# Side-chain changes in a minibinder against a Leptospira transposase DDE domain protein

The target is a transposase DDE domain protein from Leptospira.

Target sequence: MVRKRNRKFQLSLSEIATIVVYFHLSHYREFKNYYLIEIKKNLKSEFPKAVSYNRFVELMPNALSVIAITLPTN

Starting minibinder sequence: MSKKEKELLLRYFISAMIDIAASGDGEASEKAAKNLIKIAKNENVAEELKENPDFSSKLKKLPSKFYKKLLEYLEKNGLKISLSQ

The predicted pose of the binder on its target:
């Protein structure tokens, strides 16, 4: 599916997936603390346009739906 | 992405969303709980919720109104979670 993404708060699917996977490899026990400290502060150079925590939470189900639909059939 | 990598990615997303939903952080936790109900409609997500006992313990931390709705939806899709104890 070819679709323009929202440029103002753009995280790619790959970046969203990386952020989620990295949480489980980290020492953080709560996702909010992880996102605000590790992603938005410690790794700001890797994710310079990381969206707000609440916006990221809104993006998660959409990203997951794309992953679940588009990747697995083979 | 391989099937195994996709399944692992689904587990990581579900686990993170349950954690957010259970956090008690106002608006974000409510959004995550509603999103869990929404994504549980996906057959692959529903299967992961059924098959992973770690999710059972985390789901019990959800606000009861969302927990009841999620259980109801999972049962509607033929999934029983062994966390009703």
């Amino acid at each position: 599916m070819v679709r323009k993404r929202n440029r103002k708060f753009q995280l790619s699917l790959s970046e969203i997936a990386t952020i989620v996977v990295y949480f489980h490899l980290s020492h953080y026990r709560e996702f909010k603390n992880y996102y605000l400290i590790e992603i938005k502060k410690n790794l700001k150079s890797e994710f310079p346009k990381a969206v707000s925590y609440n916006r990221f939470v809104e993006l998660m189900p959409n990203a997951l739906s794309v992953i679940a639909i588009t990747l697995p059939t083979n | 992405m391989s099937k195994k990598e996709k399944e692992l990615l689904l587990r990581y997303f579900i686990s993170a969303m349950i954690d957010i939903a259970a956090s008690g952080d106002g608006e974000a936790s409510e959004k995550a709980a509603k999103n869990l109900i929404k994504i549980a409609k996906n057959e692959n997500v529903a299967e992961e919720l059924k098959e992973n006992p770690d999710f059972s313990s985390k789901l019990k931390k959800l606000p009861s109104k969302f927990y009841k709705k999620l259980l109801e939806y999972l049962e509607k899709n033929g999934l029983k979670i062994s966390l009703s104890q």

All structures and effects described here are computed predictions rather than measurements, and real binding may differ.

## Step 1: L8->R, Y12->S, A28->G, N35->T

In the starting binder, the first template, Y12 rests against target V21 and H24, A28 against target Y53, and N35 against target P61; L8 has no steady partner. With these changes, the binder is predicted to hold the target much more loosely. No reliable complex emerges, so the cause is uncertain, though trimming three contact side chains plausibly removes too much packing.

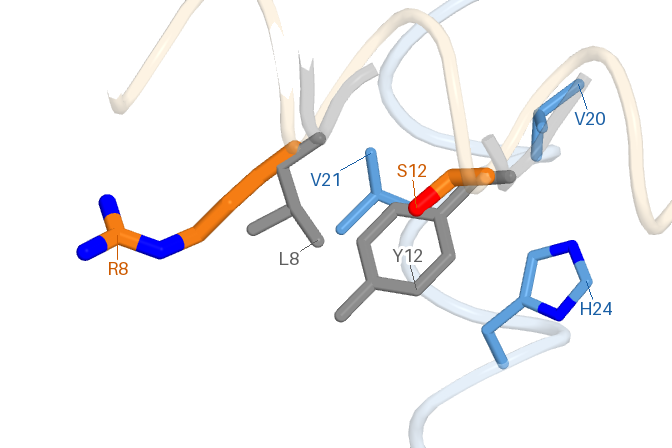
Y12->S and L8->R with target V20, V21 and H24; old side chains are gray, new ones orange and target residues blue. Only one of the repeated predictions is pictured each time, with dashes for its possible hydrogen bonds; the text counts only contacts that most of the models share.

## Step 2: K6->I, Y12->Q, M17->I, K31->Q

Binder K6 grazes target I67, Y12 meets target V21 and H24, M17 meets target M60, and K31 forms a salt bridge with target E58. Predicted recognition is poorer than in the template. Binder I6 reaches target L71, and Q12 gains a backbone hydrogen bond to target H24. The salt bridge disappears, however, as does the hydrogen bond from binder D19 to the target F31 backbone, and these losses may outweigh the gains.

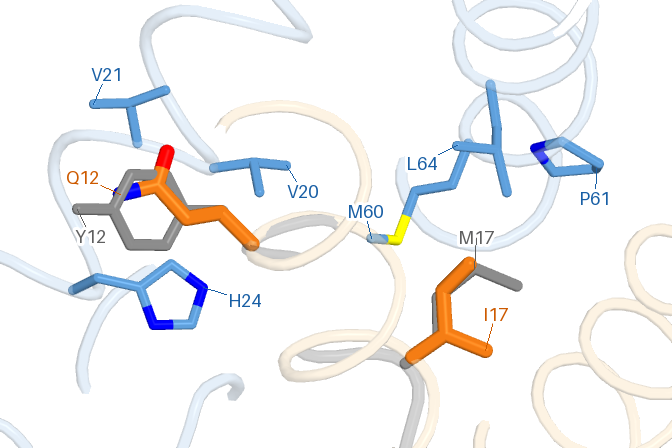
Y12->Q and M17->I with target V21, H24 and M60.

## Step 3: I20->V

Binder I20 sits among target F31, V57 and M60. By the model's reckoning, the variant binds about as well as the template, which stays unchanged. The shorter valine keeps F31 and V57 but loses M60, suggesting that this last contact is dispensable.

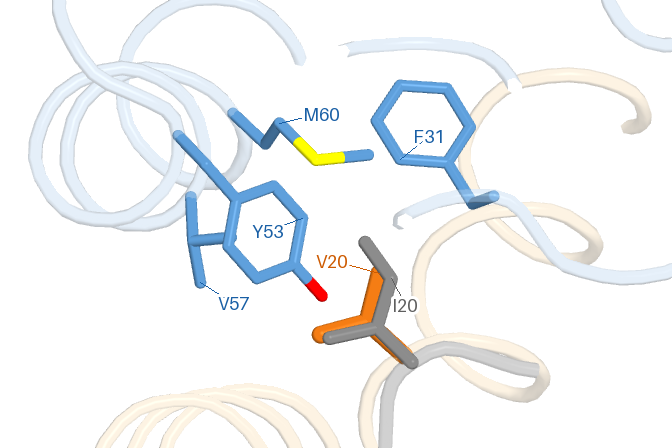
I20->V with target F31, V57 and M60.

## Step 4: Y12->L, G26->D, E47->K

Binder Y12 lies against target V21 and H24, while G26 and E47 have no lasting target contact. Predicted affinity improves, and the variant becomes the template. L12 keeps both partners and adds a backbone hydrogen bond to H24, while loop residue D26 takes over the salt bridge to target K32 from binder D25. K47 remains off the interface. Either a better leucine fit or a better-placed charge could explain the gain.

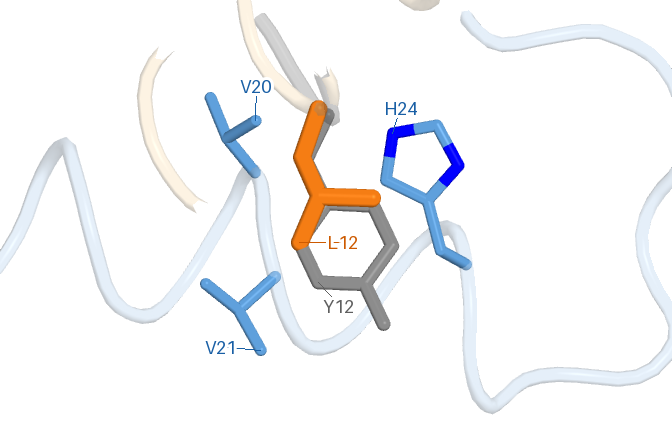
Y12->L with target V20, V21 and H24.

## Step 5: A28->K

Binder A28, in helix 2, nestles against target Y53 and V57. The change amounts to a large loss in predicted binding. The binder can no longer be placed with confidence, probably because a long, charged side chain cannot fit where a methyl group sat.

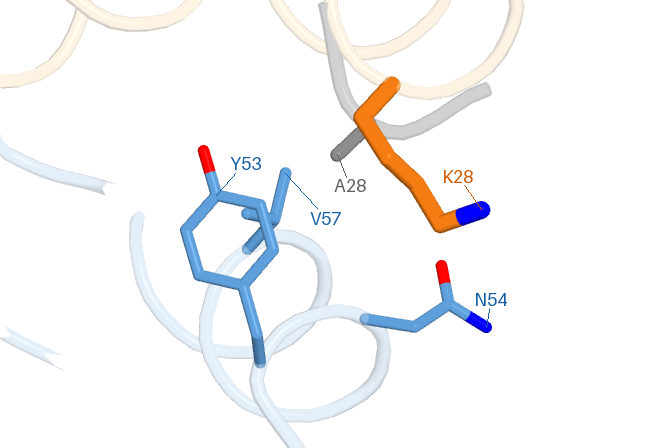
A28->K with target Y53, N54 and V57.

## Step 6: K3->R, L10->F, M17->E, E43->D

Binder K3 touches target P72; L10 touches target L64, I67, A68 and L71; M17 covers target M60 and P61; and E43 skims target T73. This variant is expected to bind more loosely than the template. R3 and F10 keep the same partners, but D43 loses contact and E17 scarcely reaches M60. A carboxylate facing that nonpolar patch is a likely cost, although it is not tested alone.

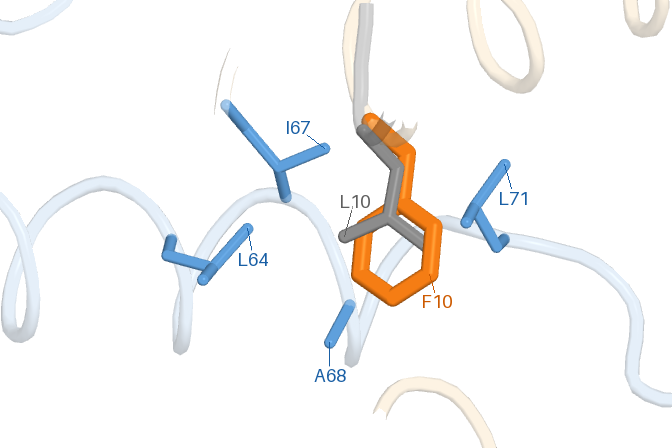
L10->F with target L64, I67, A68 and L71.

## Step 7: L10->M, L12->M, I20->Y, E43->D

Binder L10 meets the patch around target L64, L12 meets target V21 and H24, I20 meets target F31, V57 and M60, and E43 brushes target T73. Modelled recognition is far poorer than in the template. No dependable binding mode is found. Crowding by tyrosine at position 20 is one possibility, but the other changes may contribute.

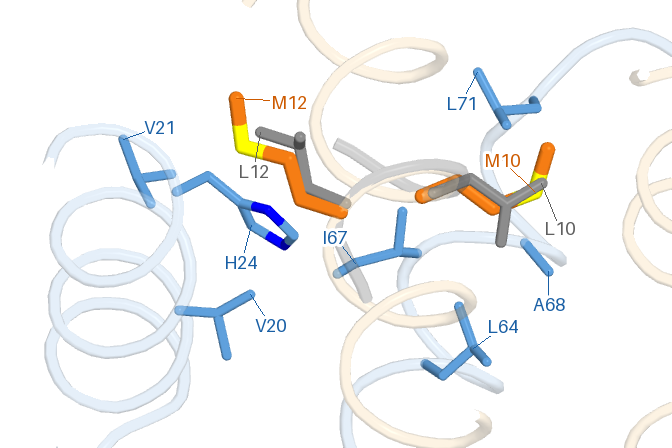
L10->M and L12->M with target V21, H24, L64 and I67.

## Step 8: E7->I

Binder E7, in helix 1, only grazes target L71. The model rates the variant a stronger binder, and it becomes the template. I7 settles against L71 as binder L10 gives up that contact. A nonpolar side chain presumably covers the target leucine better than a charged one.

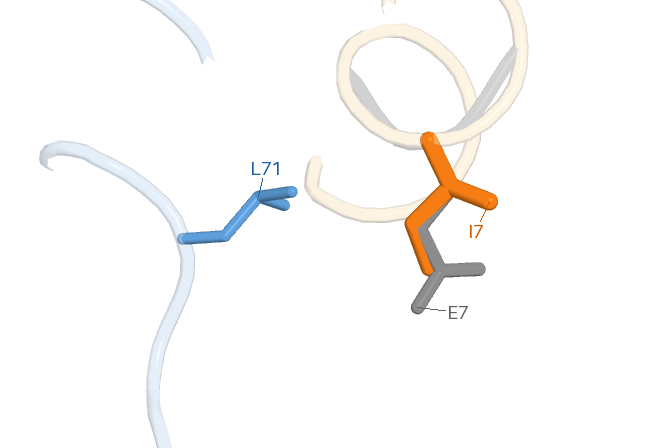
E7->I with target L71.

## Step 9: K31->I

Binder K31 lies against target E58 and pairs with its charge. The change is roughly neutral for predicted binding and is not kept. I31 contacts target V57 and E58, so added packing may offset the lost salt bridge.

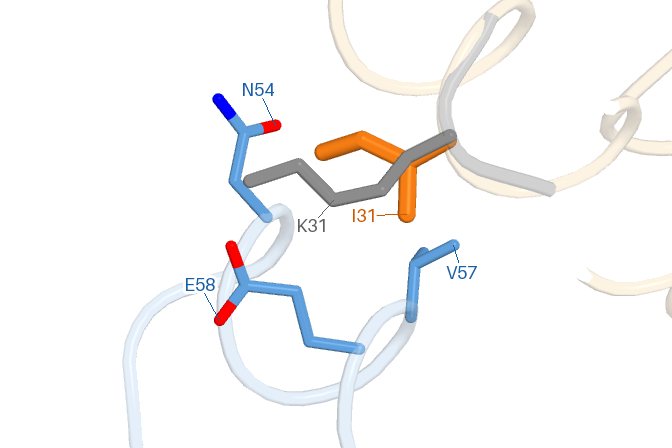
K31->I with target N54, V57 and E58.

## Step 10: K3->E, I39->V, N42->L, E43->P

Binder K3 meets target P72 and I39 meets target L64, while N42 and E43 lightly touch target A68 and T73, respectively. The variant is predicted to bind more tightly, and all four changes are carried forward. E3 keeps P72, V39 adds target P61, L42 rests on target S65, and P43 has no steady contact here. Better packing around the end of helix 2 may be responsible, but no single change can be credited.

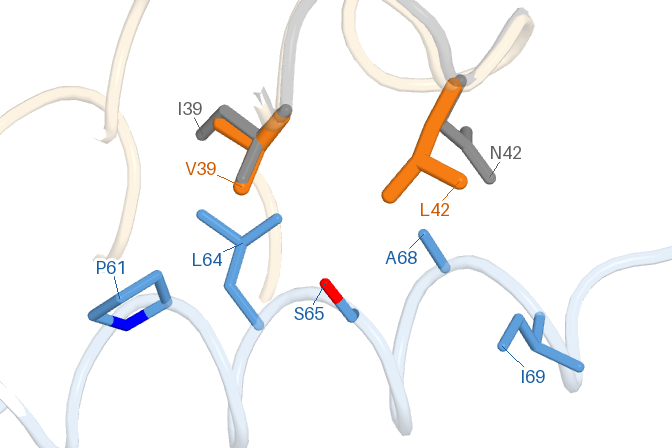
I39->V and N42->L with target P61, L64, S65 and A68.

## Step 11: K6->G, I20->W, D26->E

Binder K6 lies along target T70 and L71, I20 sits among target F31, V57 and M60, and D26 pairs with target K32. Computed affinity falls far below the template's. The complex is too uncertain to assign contacts. Tryptophan, like tyrosine earlier, may be too bulky at position 20, and glycine may also destabilize helix 1.

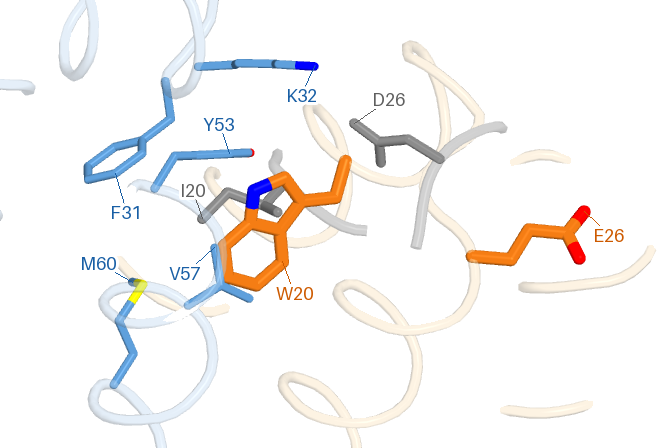
I20->W and D26->E, overlaid on the template's pose, with target F31, K32, V57 and M60.

## Step 12: L12->R, F13->S, A32->D, V39->I

Binder F13 is surrounded by target I16, A17, V20, A63, L64 and I67. L12 meets target V21 and H24, A32 grazes target V57, and V39 meets target P61 and L64. By the model's reckoning, the variant is a far weaker binder than the template. It has no trustworthy bound arrangement. Removing the phenyl ring from its hydrophobic pocket is a plausible cause, as are the new charges beside nonpolar surface.

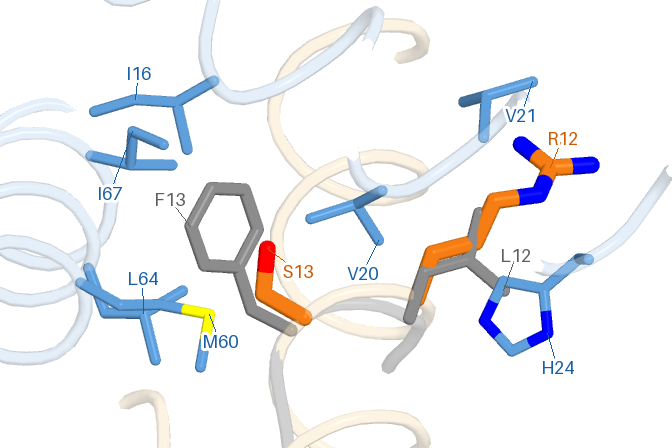
F13->S and L12->R with target I16, V20, H24, L64 and I67.

## Step 13: L10->M, V39->M, V45->M

Binder L10 contacts target L64, I67 and A68, V39 contacts target P61 and L64, and V45 skims target L64 and A68. Together the changes bring a heavy loss in predicted binding. M10 trades I67 and A68 for target L71, and M39 loses P61. Binder L42 and N44 also lose their target contacts, suggesting that the longer methionines push this region away.

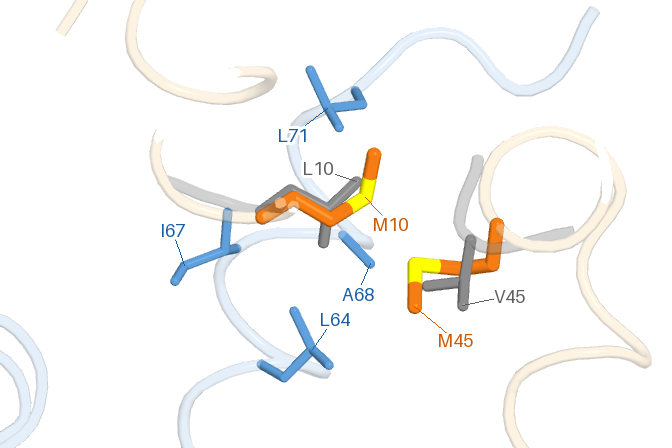
L10->M and V45->M with target L64, I67, A68 and L71.

## Step 14: I7->L, I14->Y, N44->E

Binder I7 and N44 both rest on target L71, N44 hydrogen-bonds to the target A68 backbone, and I14 brushes target L64. This variant is expected to bind much more loosely than the template. L7 hardly reaches L71, Y14 remains marginal, and E44 keeps L71 but loses the hydrogen bond. Glutamate cannot donate to a backbone carbonyl as asparagine can, which may account for part of the drop.

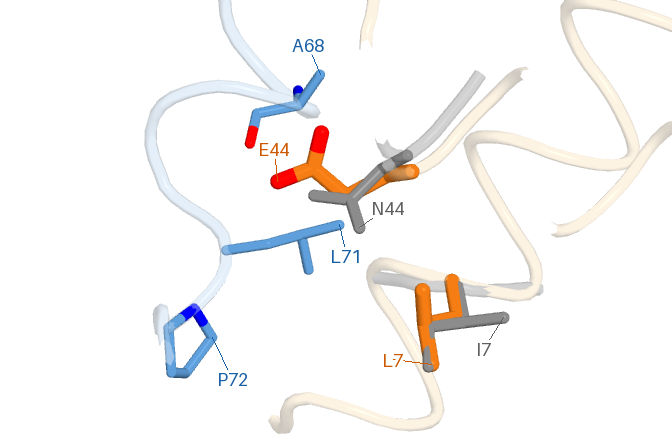
N44->E and I7->L with target A68, L71 and P72.

## Step 15: Y73->E

Binder Y73, in helix 5, makes no steady contact with the target. Predicted recognition improves over the template, and the change is kept. E73 is also off the interface, so the contacts do not explain the gain.

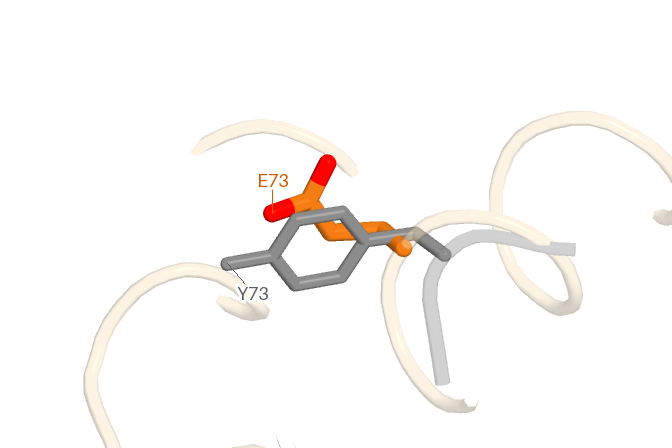
Y73->E, with no target residue near enough to draw.

## Step 16: A16->L

Binder A16 faces target F31. Modelled affinity is diminished relative to the template. L16 additionally reaches target V20, F23 and M60, but binder L12 loses its hydrogen bond to target H24, and binder M17 leaves target M60 and P61. The larger side chain seems to gain its contacts at its neighbours' expense.

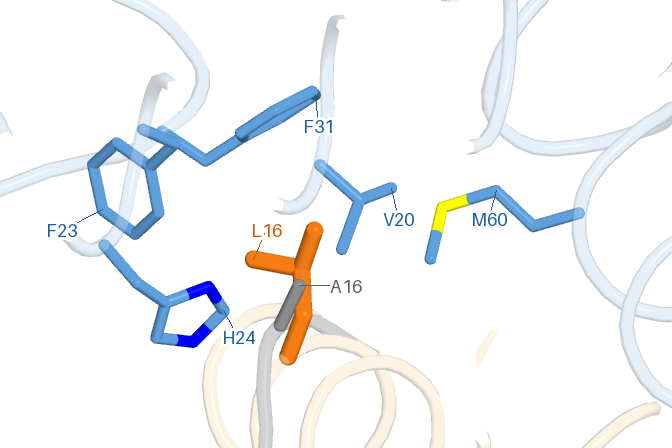
A16->L with target V20, F23, F31 and M60.

## Step 17: L12->T

Binder L12 lies against target V21 and H24, with a backbone hydrogen bond to the latter. The change is a major loss for predicted binding. T12 touches target V20, V21 and H24 but lacks that bond, and binder A16 and D19 lose their hold on target F31. A short, β-branched residue may alter how helix 1 sits.

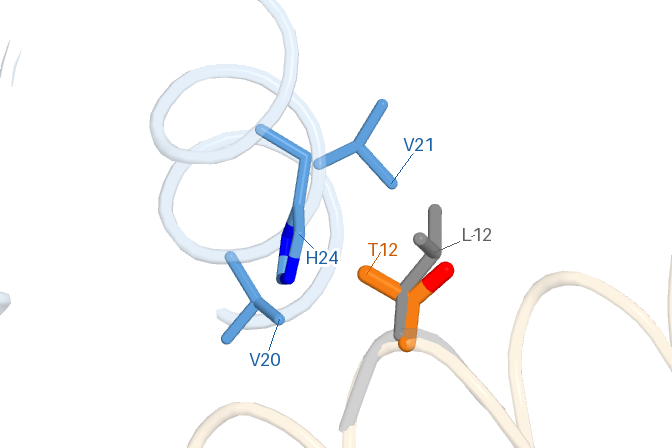
L12->T with target V20, V21 and H24.

## The final design and what the target favors

The best design is the template from step 15, predicted to bind far better than the start. It carries K3->E, E7->I, Y12->L, G26->D, I39->V, N42->L, E43->P, E47->K and Y73->E.

Final sequence: MSEKEKILLLRLFISAMIDIAASGDDEASEKAAKNLIKVAKLPNVAKELKENPDFSSKLKKLPSKFYKKLLEELEKNGLKISLSQ

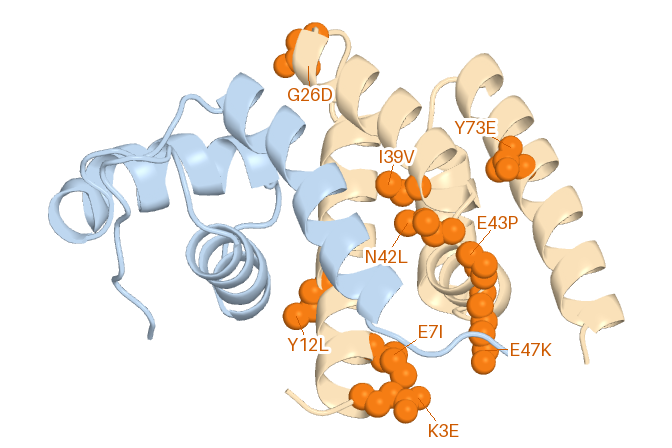
The final complex, with the target pale blue, the binder pale orange and side chains that differ from the start as orange spheres.

The predictions favor a largely nonpolar face on binder helix 1. F13 fills the pocket between the target helices bearing V20 and L64, flanked by L9 and L10. Binder I7 covers target L71, L12 meets target V21 and H24, and M17 lies over target M60. Position 20 suits isoleucine or valine, and alanine is preferred to the larger residues tried at 16 and 28. Binder V39 and L42 extend the packing, though they are supported only as part of a group.

Polar contacts border this face in the favored design: binder D19 and N44 bond to the target backbone, and D26 pairs with target K32. The salt bridge from binder K31 to target E58 appears replaceable by packing.

The predictions argue directly against threonine at binder position 12, leucine at 16 and lysine at 28. Less certainly, because these come in combinations, they disfavor aromatics at 20, serine at 13, glutamate at 17 or 44, and methionines around target L64.